# A nanobody interface on a DsrE/DsrF-like protein

An aspartate among helical leucines marked the site on the target, a DsrE/DsrF-like family protein from Methylacidimicrobium. All structures and effects described here came from structure prediction, and binding was never measured.

Target sequence: MPGPPSPKQICLLLTVDRRSERFASFLQALEERRKQGDLVYLYCLDEGIREIDSFIPQAGPQLRLFGCAYAAMRRSLPRNPEVLYGGLGLLADLISGTDELLAF

Starting nanobody: QLQLQESGPGLVKPSETLSLTCTVSGGSISSRGYLWGWIRQPPGKGLEWIGHIHYSGSTEYNPSLENRVTISVDTSKNQFSLKLSSVTAADTAVYYCARRDFFGDGDDHRGQGTLVTVSS

Computed backbone of the complex, before any changes:
Amino acid sequence: MPGPPSPKQICLLLTVDRRSERFASFLQALEERRKQGDLVYLYCLDEGIREIDSFIPQAGPQLRLFGCAYAAMRRSLPRNPEVLYGGLGLLADLISGTDELLAF
Amino acid sequence: QLQLQESGPGLVKPSETLSLTCTVSGGSISSRGYLWGWIRQPPGKGLEWIGHIHYSGSTEYNPSLENRVTISVDTSKNQFSLKLSSVTAADTAVYYCARRDFFGDGDDHRGQGTLVTVSS
């Protein structure tokens, strides 16, 4: 009998807002990884930046929030203190420092 | 062995800009997985986080200070800096630069600190 899987550090990229069919796939992946006890690093970019506020209530040790600064600026979105905003350099660190990358 | 050294004027006049530089040696500011930050301790009080920067330019600031704070990085000089505008006597403190593990908790290295006094 295999034991339960070890917790992983997972980078989730969200590029779409809730109107996209891919958003439902994103929510399913997020819920699955949280149930597994994985540490999720959520990076929102493009239209996905519009959804980042909805995840702030869930932010904490198991869900850390990151946003594309350019995407937020172009959409005139306010910065939130629970979110670290950056660009491709920040994303590269997330990808290289996590075990898995899933993009939506 | 990583070392962080604060430098800058120890005396700043009210309403002017406090400017400090942290020089990193024994390691690279561009090393992946780190944030480079500023903290301060006013006389007789606890530590207060000011903000931090990722070497790519990404910043996060203490909301109570964010309208007066700029943190920047110069990777070619292996340095990062703090500018705090419109200072008052309340900004008198020992200022520390620090490195934080991106994926960890808390600072893993801190400079020795430099006292900055805001006074006429």

In the starting model, the binder's Arg32, Gly33 and His54 converged on that aspartate, Asp93, while its Phe102 and Phe103 covered the hydrophobic surface nearby. Each design carried one mutation in the binder and was compared with the template, meaning the best design up to that point.

## Contacts across the three CDRs

The first design changed serine 58 to isoleucine in CDR2, where the serine had hydrogen-bonded to the backbone of target Tyr85. The mutation was predicted to diminish binding. No reliable pose emerged, perhaps because a branched hydrocarbon could not satisfy the polar backbone it faced.

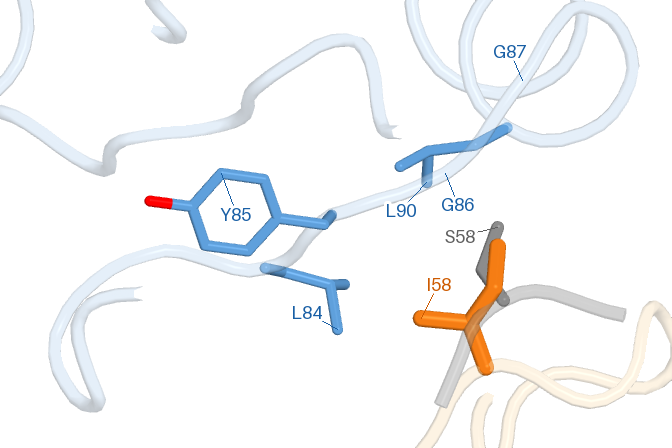
Serine 58 to isoleucine, with the old side chain gray, the new one orange and target residues, including Tyr85 and Gly87, blue. These views use one predicted model apiece and draw its polar contacts as dashes; some don't hold up in repeat predictions, and the text doesn't count them.

In CDR1, leucine 35 to methionine replaced a residue that only grazed target Leu84. Predicted binding stayed about the same, and the template was retained. Methionine found no lasting contact, and elsewhere a new salt bridge from binder Asp105 to target Arg64 may have offset lost packing between binder Phe102 and target Phe66.

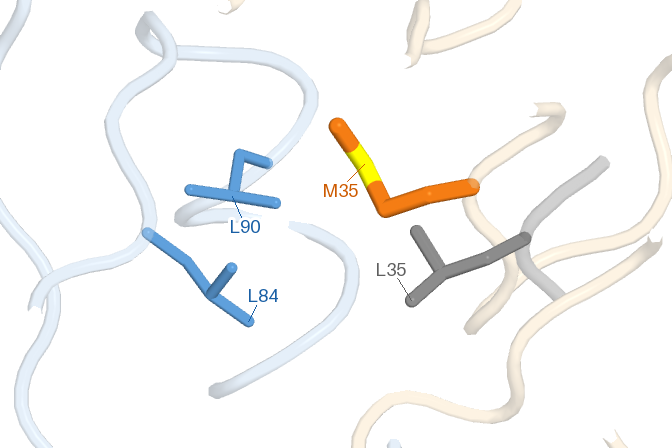
Leucine 35 to methionine, beside target Leu84 and Leu90.

Phenylalanine 102 to threonine altered a CDR3 residue that lay against target Phe66, Leu90, Asp93 and Leu94 and bonded through its backbone to Arg64. This was predicted to boost binding greatly, and the design became the template. Threonine kept the three hydrophobic partners, while the pose shifted and binder His52 gained a hydrogen bond to the backbone of target Tyr85. The smaller side chain probably let the nanobody settle more favorably.

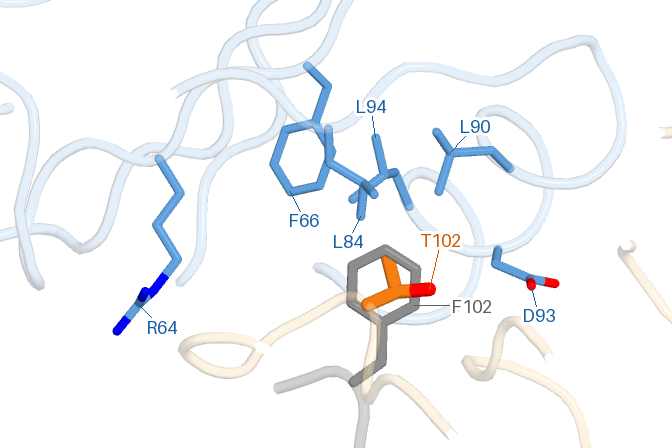
Phenylalanine 102 to threonine, among target Phe66, Leu90, Asp93 and Leu94.

Glycine 33 to valine added a side chain where the CDR1 backbone hydrogen-bonded to target Asp93. Severe destabilization of the complex was predicted. The nanobody could not be placed with confidence, suggesting that this close approach needed glycine's small size or backbone freedom.

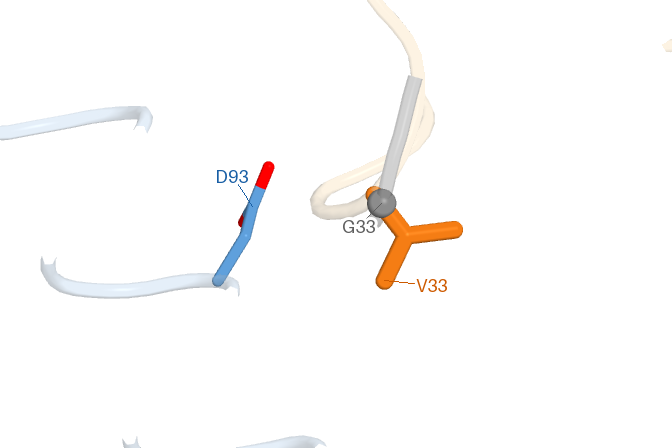
Glycine 33 to valine, overlaid on the earlier pose near target Asp93.

Glutamate 60 to aspartate shortened the CDR2 side chain that formed a salt bridge with target Arg79. The mutation was predicted to stabilize the complex and was carried forward. Aspartate preserved the bridge and also rested against target Ala69, so the shorter acid apparently supplied the same charge with a closer fit.

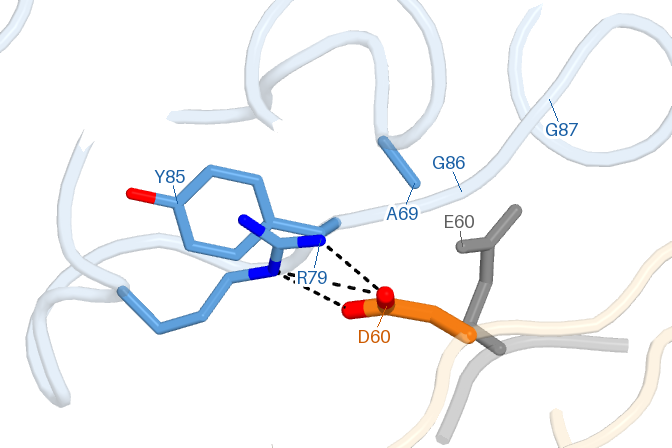
Glutamate 60 to aspartate, with target Ala69, Arg79 and Tyr85.

In CDR3, phenylalanine 103 to leucine replaced a residue that contacted target Tyr41, Leu94 and Gly97 and made a backbone hydrogen bond to Arg64. Binding was predicted to diminish. Leucine kept all of these except Leu94, and binder Thr102 lost its hold on target Phe66 and Leu94, as though the ring had also supported its neighbor.

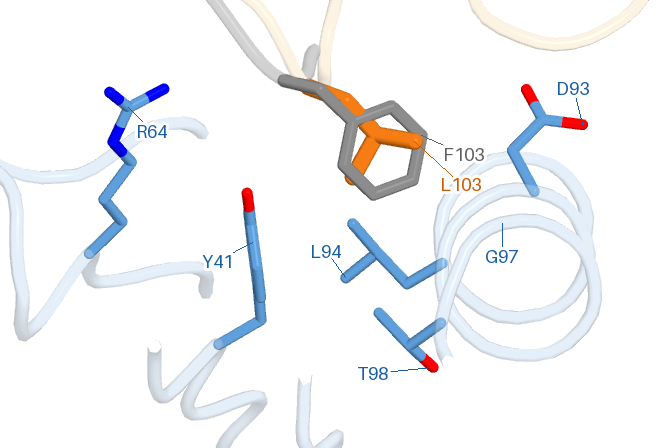
Phenylalanine 103 to leucine, facing target Tyr41, Leu94 and Gly97.

Aspartate 60 to phenylalanine put a ring in place of the acid that met target Ala69 and Arg79. This was predicted to destabilize the complex greatly. The nanobody adopted a different pose, with the ring against target Glu82, Val83 and Leu84, plausibly because the salt bridge had helped to set its orientation.

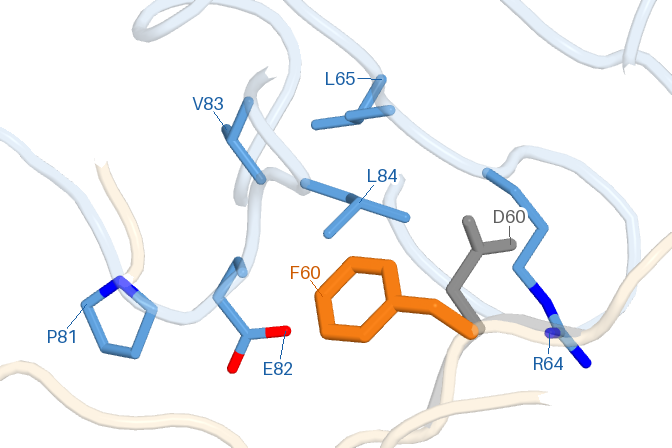
Aspartate 60 to phenylalanine near target Glu82, Val83 and Leu84, with the old binder overlaid on the new pose.

## Around the target helix

Leucine 35 to tyrosine enlarged a residue that by now rested on target Leu84. The model predicted sharply diminished binding. Tyrosine reached both Leu84 and Leu90, and new contacts formed elsewhere, but the hydrogen bonds from binder Gly33 to target Asp93 and from binder His54 to target Gly89 disappeared. The added bulk may have displaced interactions worth more than those it created.

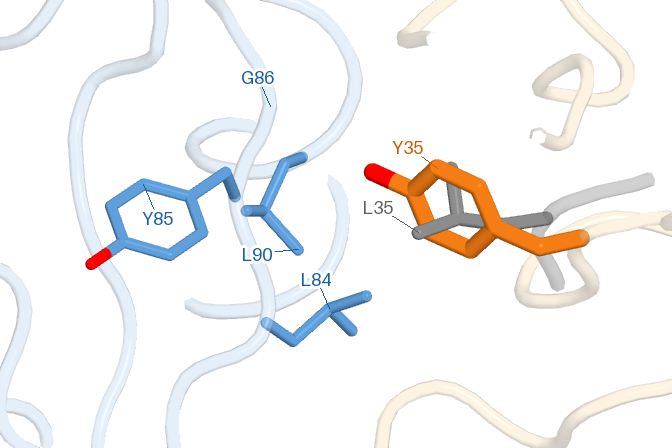
Leucine 35 to tyrosine, beside target Leu84 and Leu90.

Threonine 102 to phenylalanine restored the original ring where threonine touched target Phe66, Leu90 and Leu94. The reversal was predicted to destabilize the complex. Although the ring added contact with target Asp93, binder His54 lost its bond to target Gly89 and binder Asp60 left target Ala69, again suggesting that bulk here disturbed the seating of CDR2.

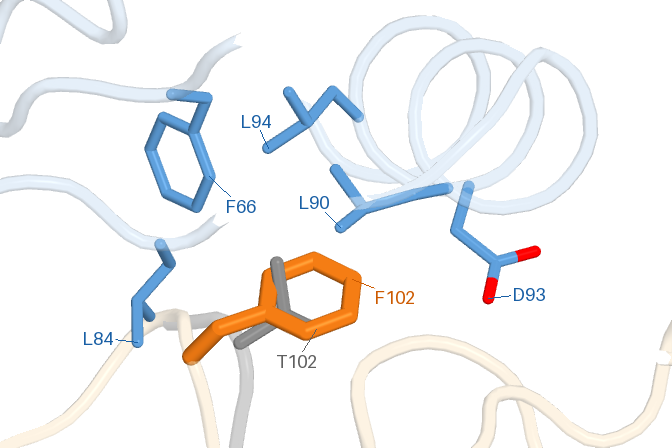
Threonine 102 to phenylalanine, among target Phe66, Leu90, Asp93 and Leu94.

Histidine 54 to asparagine changed a CDR2 residue that both packed against and hydrogen-bonded to target Gly89 and Asp93. Predicted binding diminished. Asparagine retained only the bond to Asp93, and in the shifted pose binder Gly33, Leu35 and His52 lost contacts while Asp60 gained some. The imidazole probably held the loops in register by spanning two points on the helix.

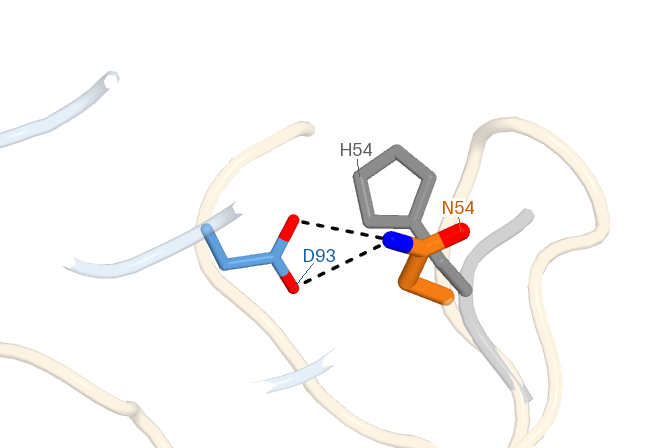
Histidine 54 to asparagine near target Asp93, with the old binder overlaid on the new pose.

## The target arginines and their surroundings

Aspartate 60 to methionine exchanged the partner of target Ala69 and Arg79 for a flexible, neutral chain. The complex was predicted to be far less stable, and its pose was uncertain. As with phenylalanine, the missing negative charge was a likely cause.

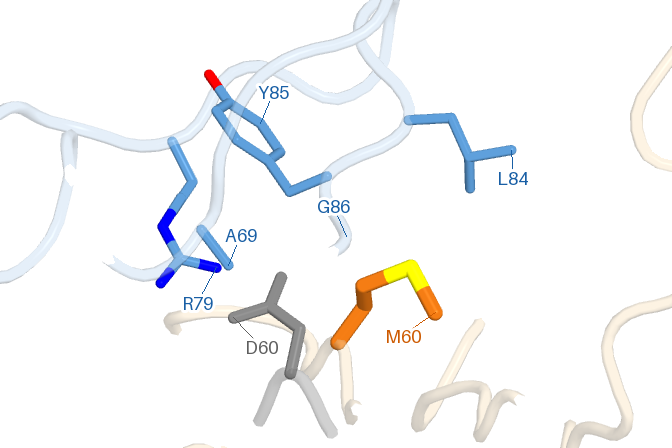
Aspartate 60 to methionine, with target Ala69 and Arg79.

Phenylalanine 103 to glutamine introduced an amide where the ring lay across target Tyr41, Leu94 and Gly97. This was predicted to diminish binding severely. No dependable arrangement was found, consistent with a polar group being a poor match for this largely nonpolar patch.

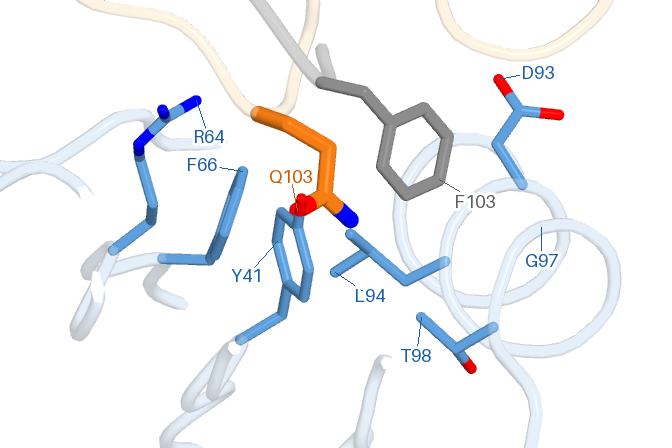
Phenylalanine 103 to glutamine, overlaid on the earlier pose near target Tyr41, Leu94 and Gly97.

Also in CDR3, arginine 100 to tyrosine replaced a side chain that leaned on target Leu84. A large loss of complex stability was predicted. The model gave no trustworthy pose, and the arginine's modest contact did not explain so large an effect.

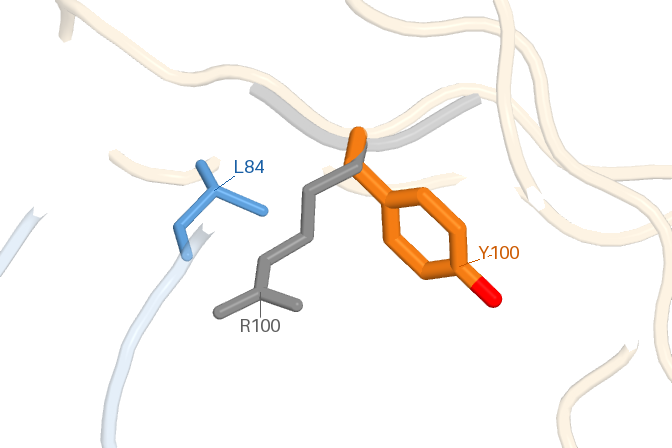
Arginine 100 to tyrosine, overlaid on the earlier pose near target Leu84.

Glycine 104 to tyrosine altered a position whose backbone hydrogen-bonded to target Arg64. The mutation was predicted to diminish binding. Tyrosine merely brushed the arginine, and binder Asp105 lost its salt bridge to it, so glycine may have allowed the loop shape that both interactions required.

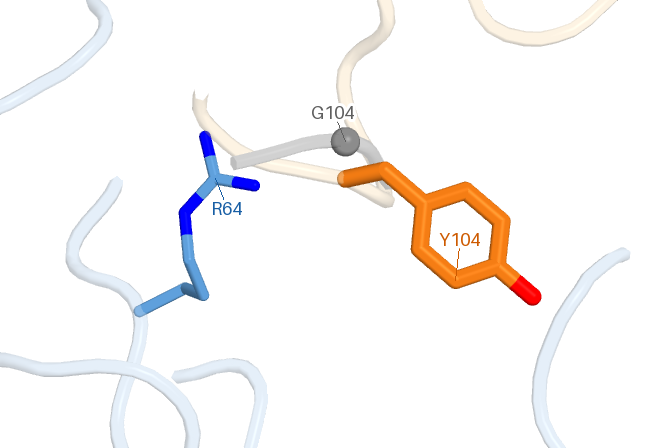
Glycine 104 to tyrosine, beside target Arg64.

Phenylalanine 103 to valine placed a short, branched side chain at the ring's contact with target Tyr41, Leu94 and Gly97. The prediction was a strongly destabilized complex. Valine still touched all three, but its backbone bond to target Arg64 was lost, as was the salt bridge from binder Asp105. Hydrophobicity alone seemed insufficient to keep CDR3 in position.

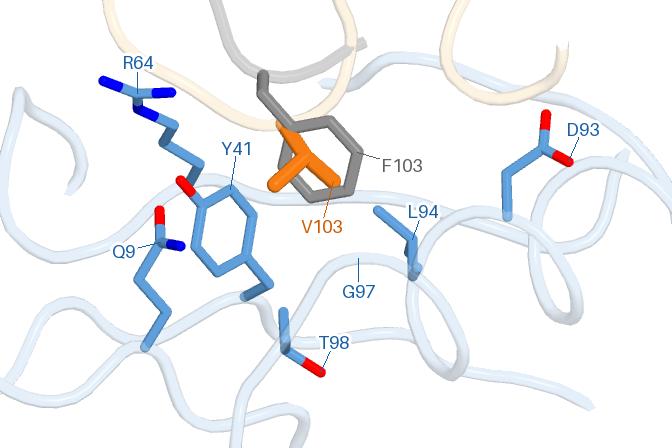
Phenylalanine 103 to valine, with target Tyr41, Arg64, Leu94 and Gly97.

Aspartate 105 to proline removed the acid that paired with target Arg64. Binding was predicted to remain essentially unchanged, and the template kept its aspartate. Proline hardly reached the arginine, implying that this salt bridge contributed little on balance.

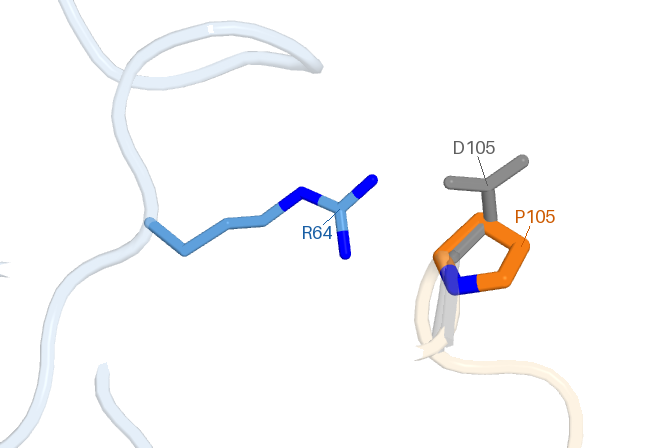
Aspartate 105 to proline, beside target Arg64.

## The two ends of the helix

Serine 58 to aspartate added a charge where the serine now only skimmed target Gly87 and Gly89. It was predicted to boost binding, and this design became the template. Aspartate lay against Gly87 and hydrogen-bonded to the backbone of target Leu88 and Gly89. Free backbone amides at the start of a helix suit a carboxylate, which could explain why aspartate ranked above serine and isoleucine below it.

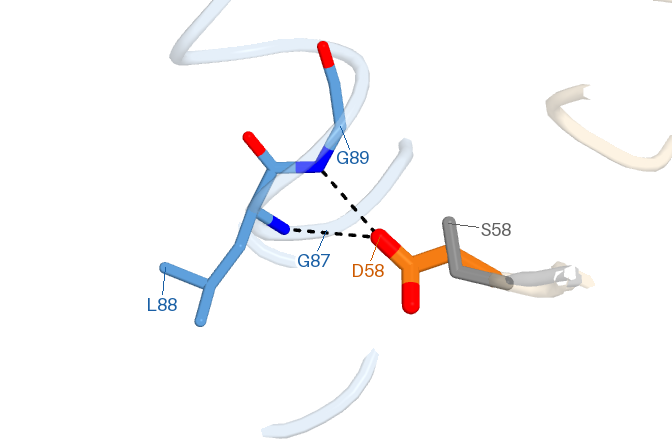
Serine 58 to aspartate, with target Gly87, Leu88 and Gly89.

Phenylalanine 103 to threonine replaced a residue that now touched target Asp93 as well as Tyr41, Arg64, Leu94 and Gly97. Predicted binding diminished greatly. The nanobody had no well-defined placement, presumably because threonine was both too small and too polar to stand in for the ring.

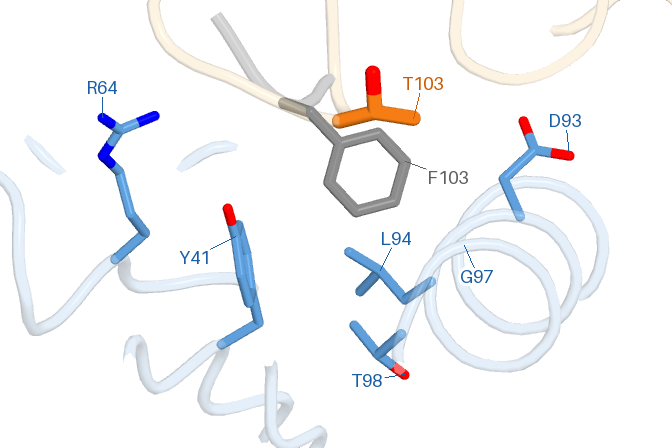
Phenylalanine 103 to threonine, overlaid on the earlier pose near target Tyr41, Asp93, Leu94 and Gly97.

Histidine 52 to tryptophan enlarged the CDR2 residue that hydrogen-bonded to the backbone of target Tyr85. This was predicted to destabilize the complex. Tryptophan made no persistent contact, and binder His54 no longer packed against target Asp93. The indole probably could not reproduce the histidine's bonding geometry.

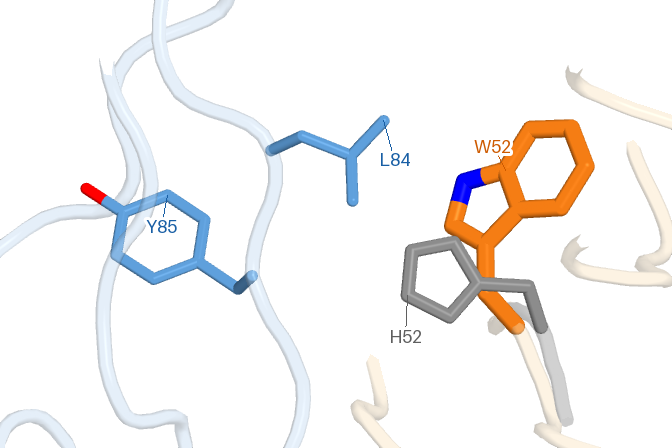
Histidine 52 to tryptophan, beside target Leu84 and Tyr85.

## The interface as a whole

The best design combined phenylalanine 102 to threonine, glutamate 60 to aspartate and serine 58 to aspartate. Together these were predicted to boost binding greatly over the starting nanobody, and the interface was modelled with confidence.

Final sequence: QLQLQESGPGLVKPSETLSLTCTVSGGSISSRGYLWGWIRQPPGKGLEWIGHIHYSGDTDYNPSLENRVTISVDTSKNQFSLKLSSVTAADTAVYYCARRDTFGDGDDHRGQGTLVTVSS

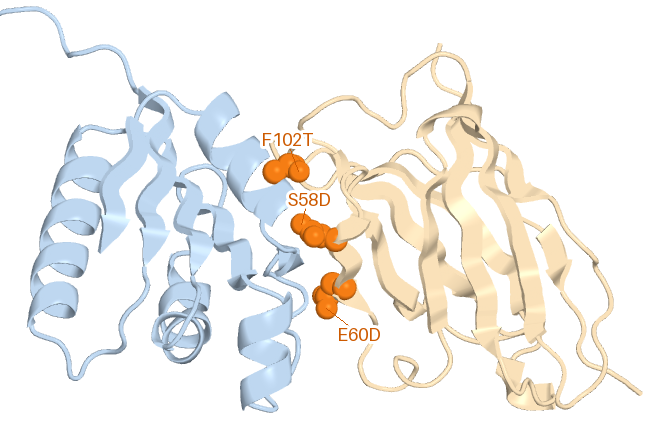
The whole final complex, with the target pale blue, the binder pale orange and the side chains that differ from the start as orange spheres.

The predictions favored a binder with complementary polar and hydrophobic regions. In CDR2, they preferred short acids, with Asp58 at the start of the target helix and Asp60 opposite target Arg79. Binder Gly33 and His54 held target Asp93, and binder His52 engaged the backbone of target Tyr85. In CDR3, they favored compact Thr102 against target Phe66, Leu90 and Leu94, aromatic Phe103 across target Tyr41, Leu94 and Gly97, and flexible Gly104 beside target Arg64. Binder Arg100 was preferred to tyrosine for unclear reasons, whereas position 35 tolerated methionine and position 105 proline.

The predictions disfavored added bulk at binder positions 33, 35, 52, 102 and 104, hydrophobic residues at 58 and 60, asparagine at 54 and every smaller or more polar replacement tried at 103. Side chains that preserved the hydrogen bonds of neighboring loops generally fared better than those that simply touched more of the target.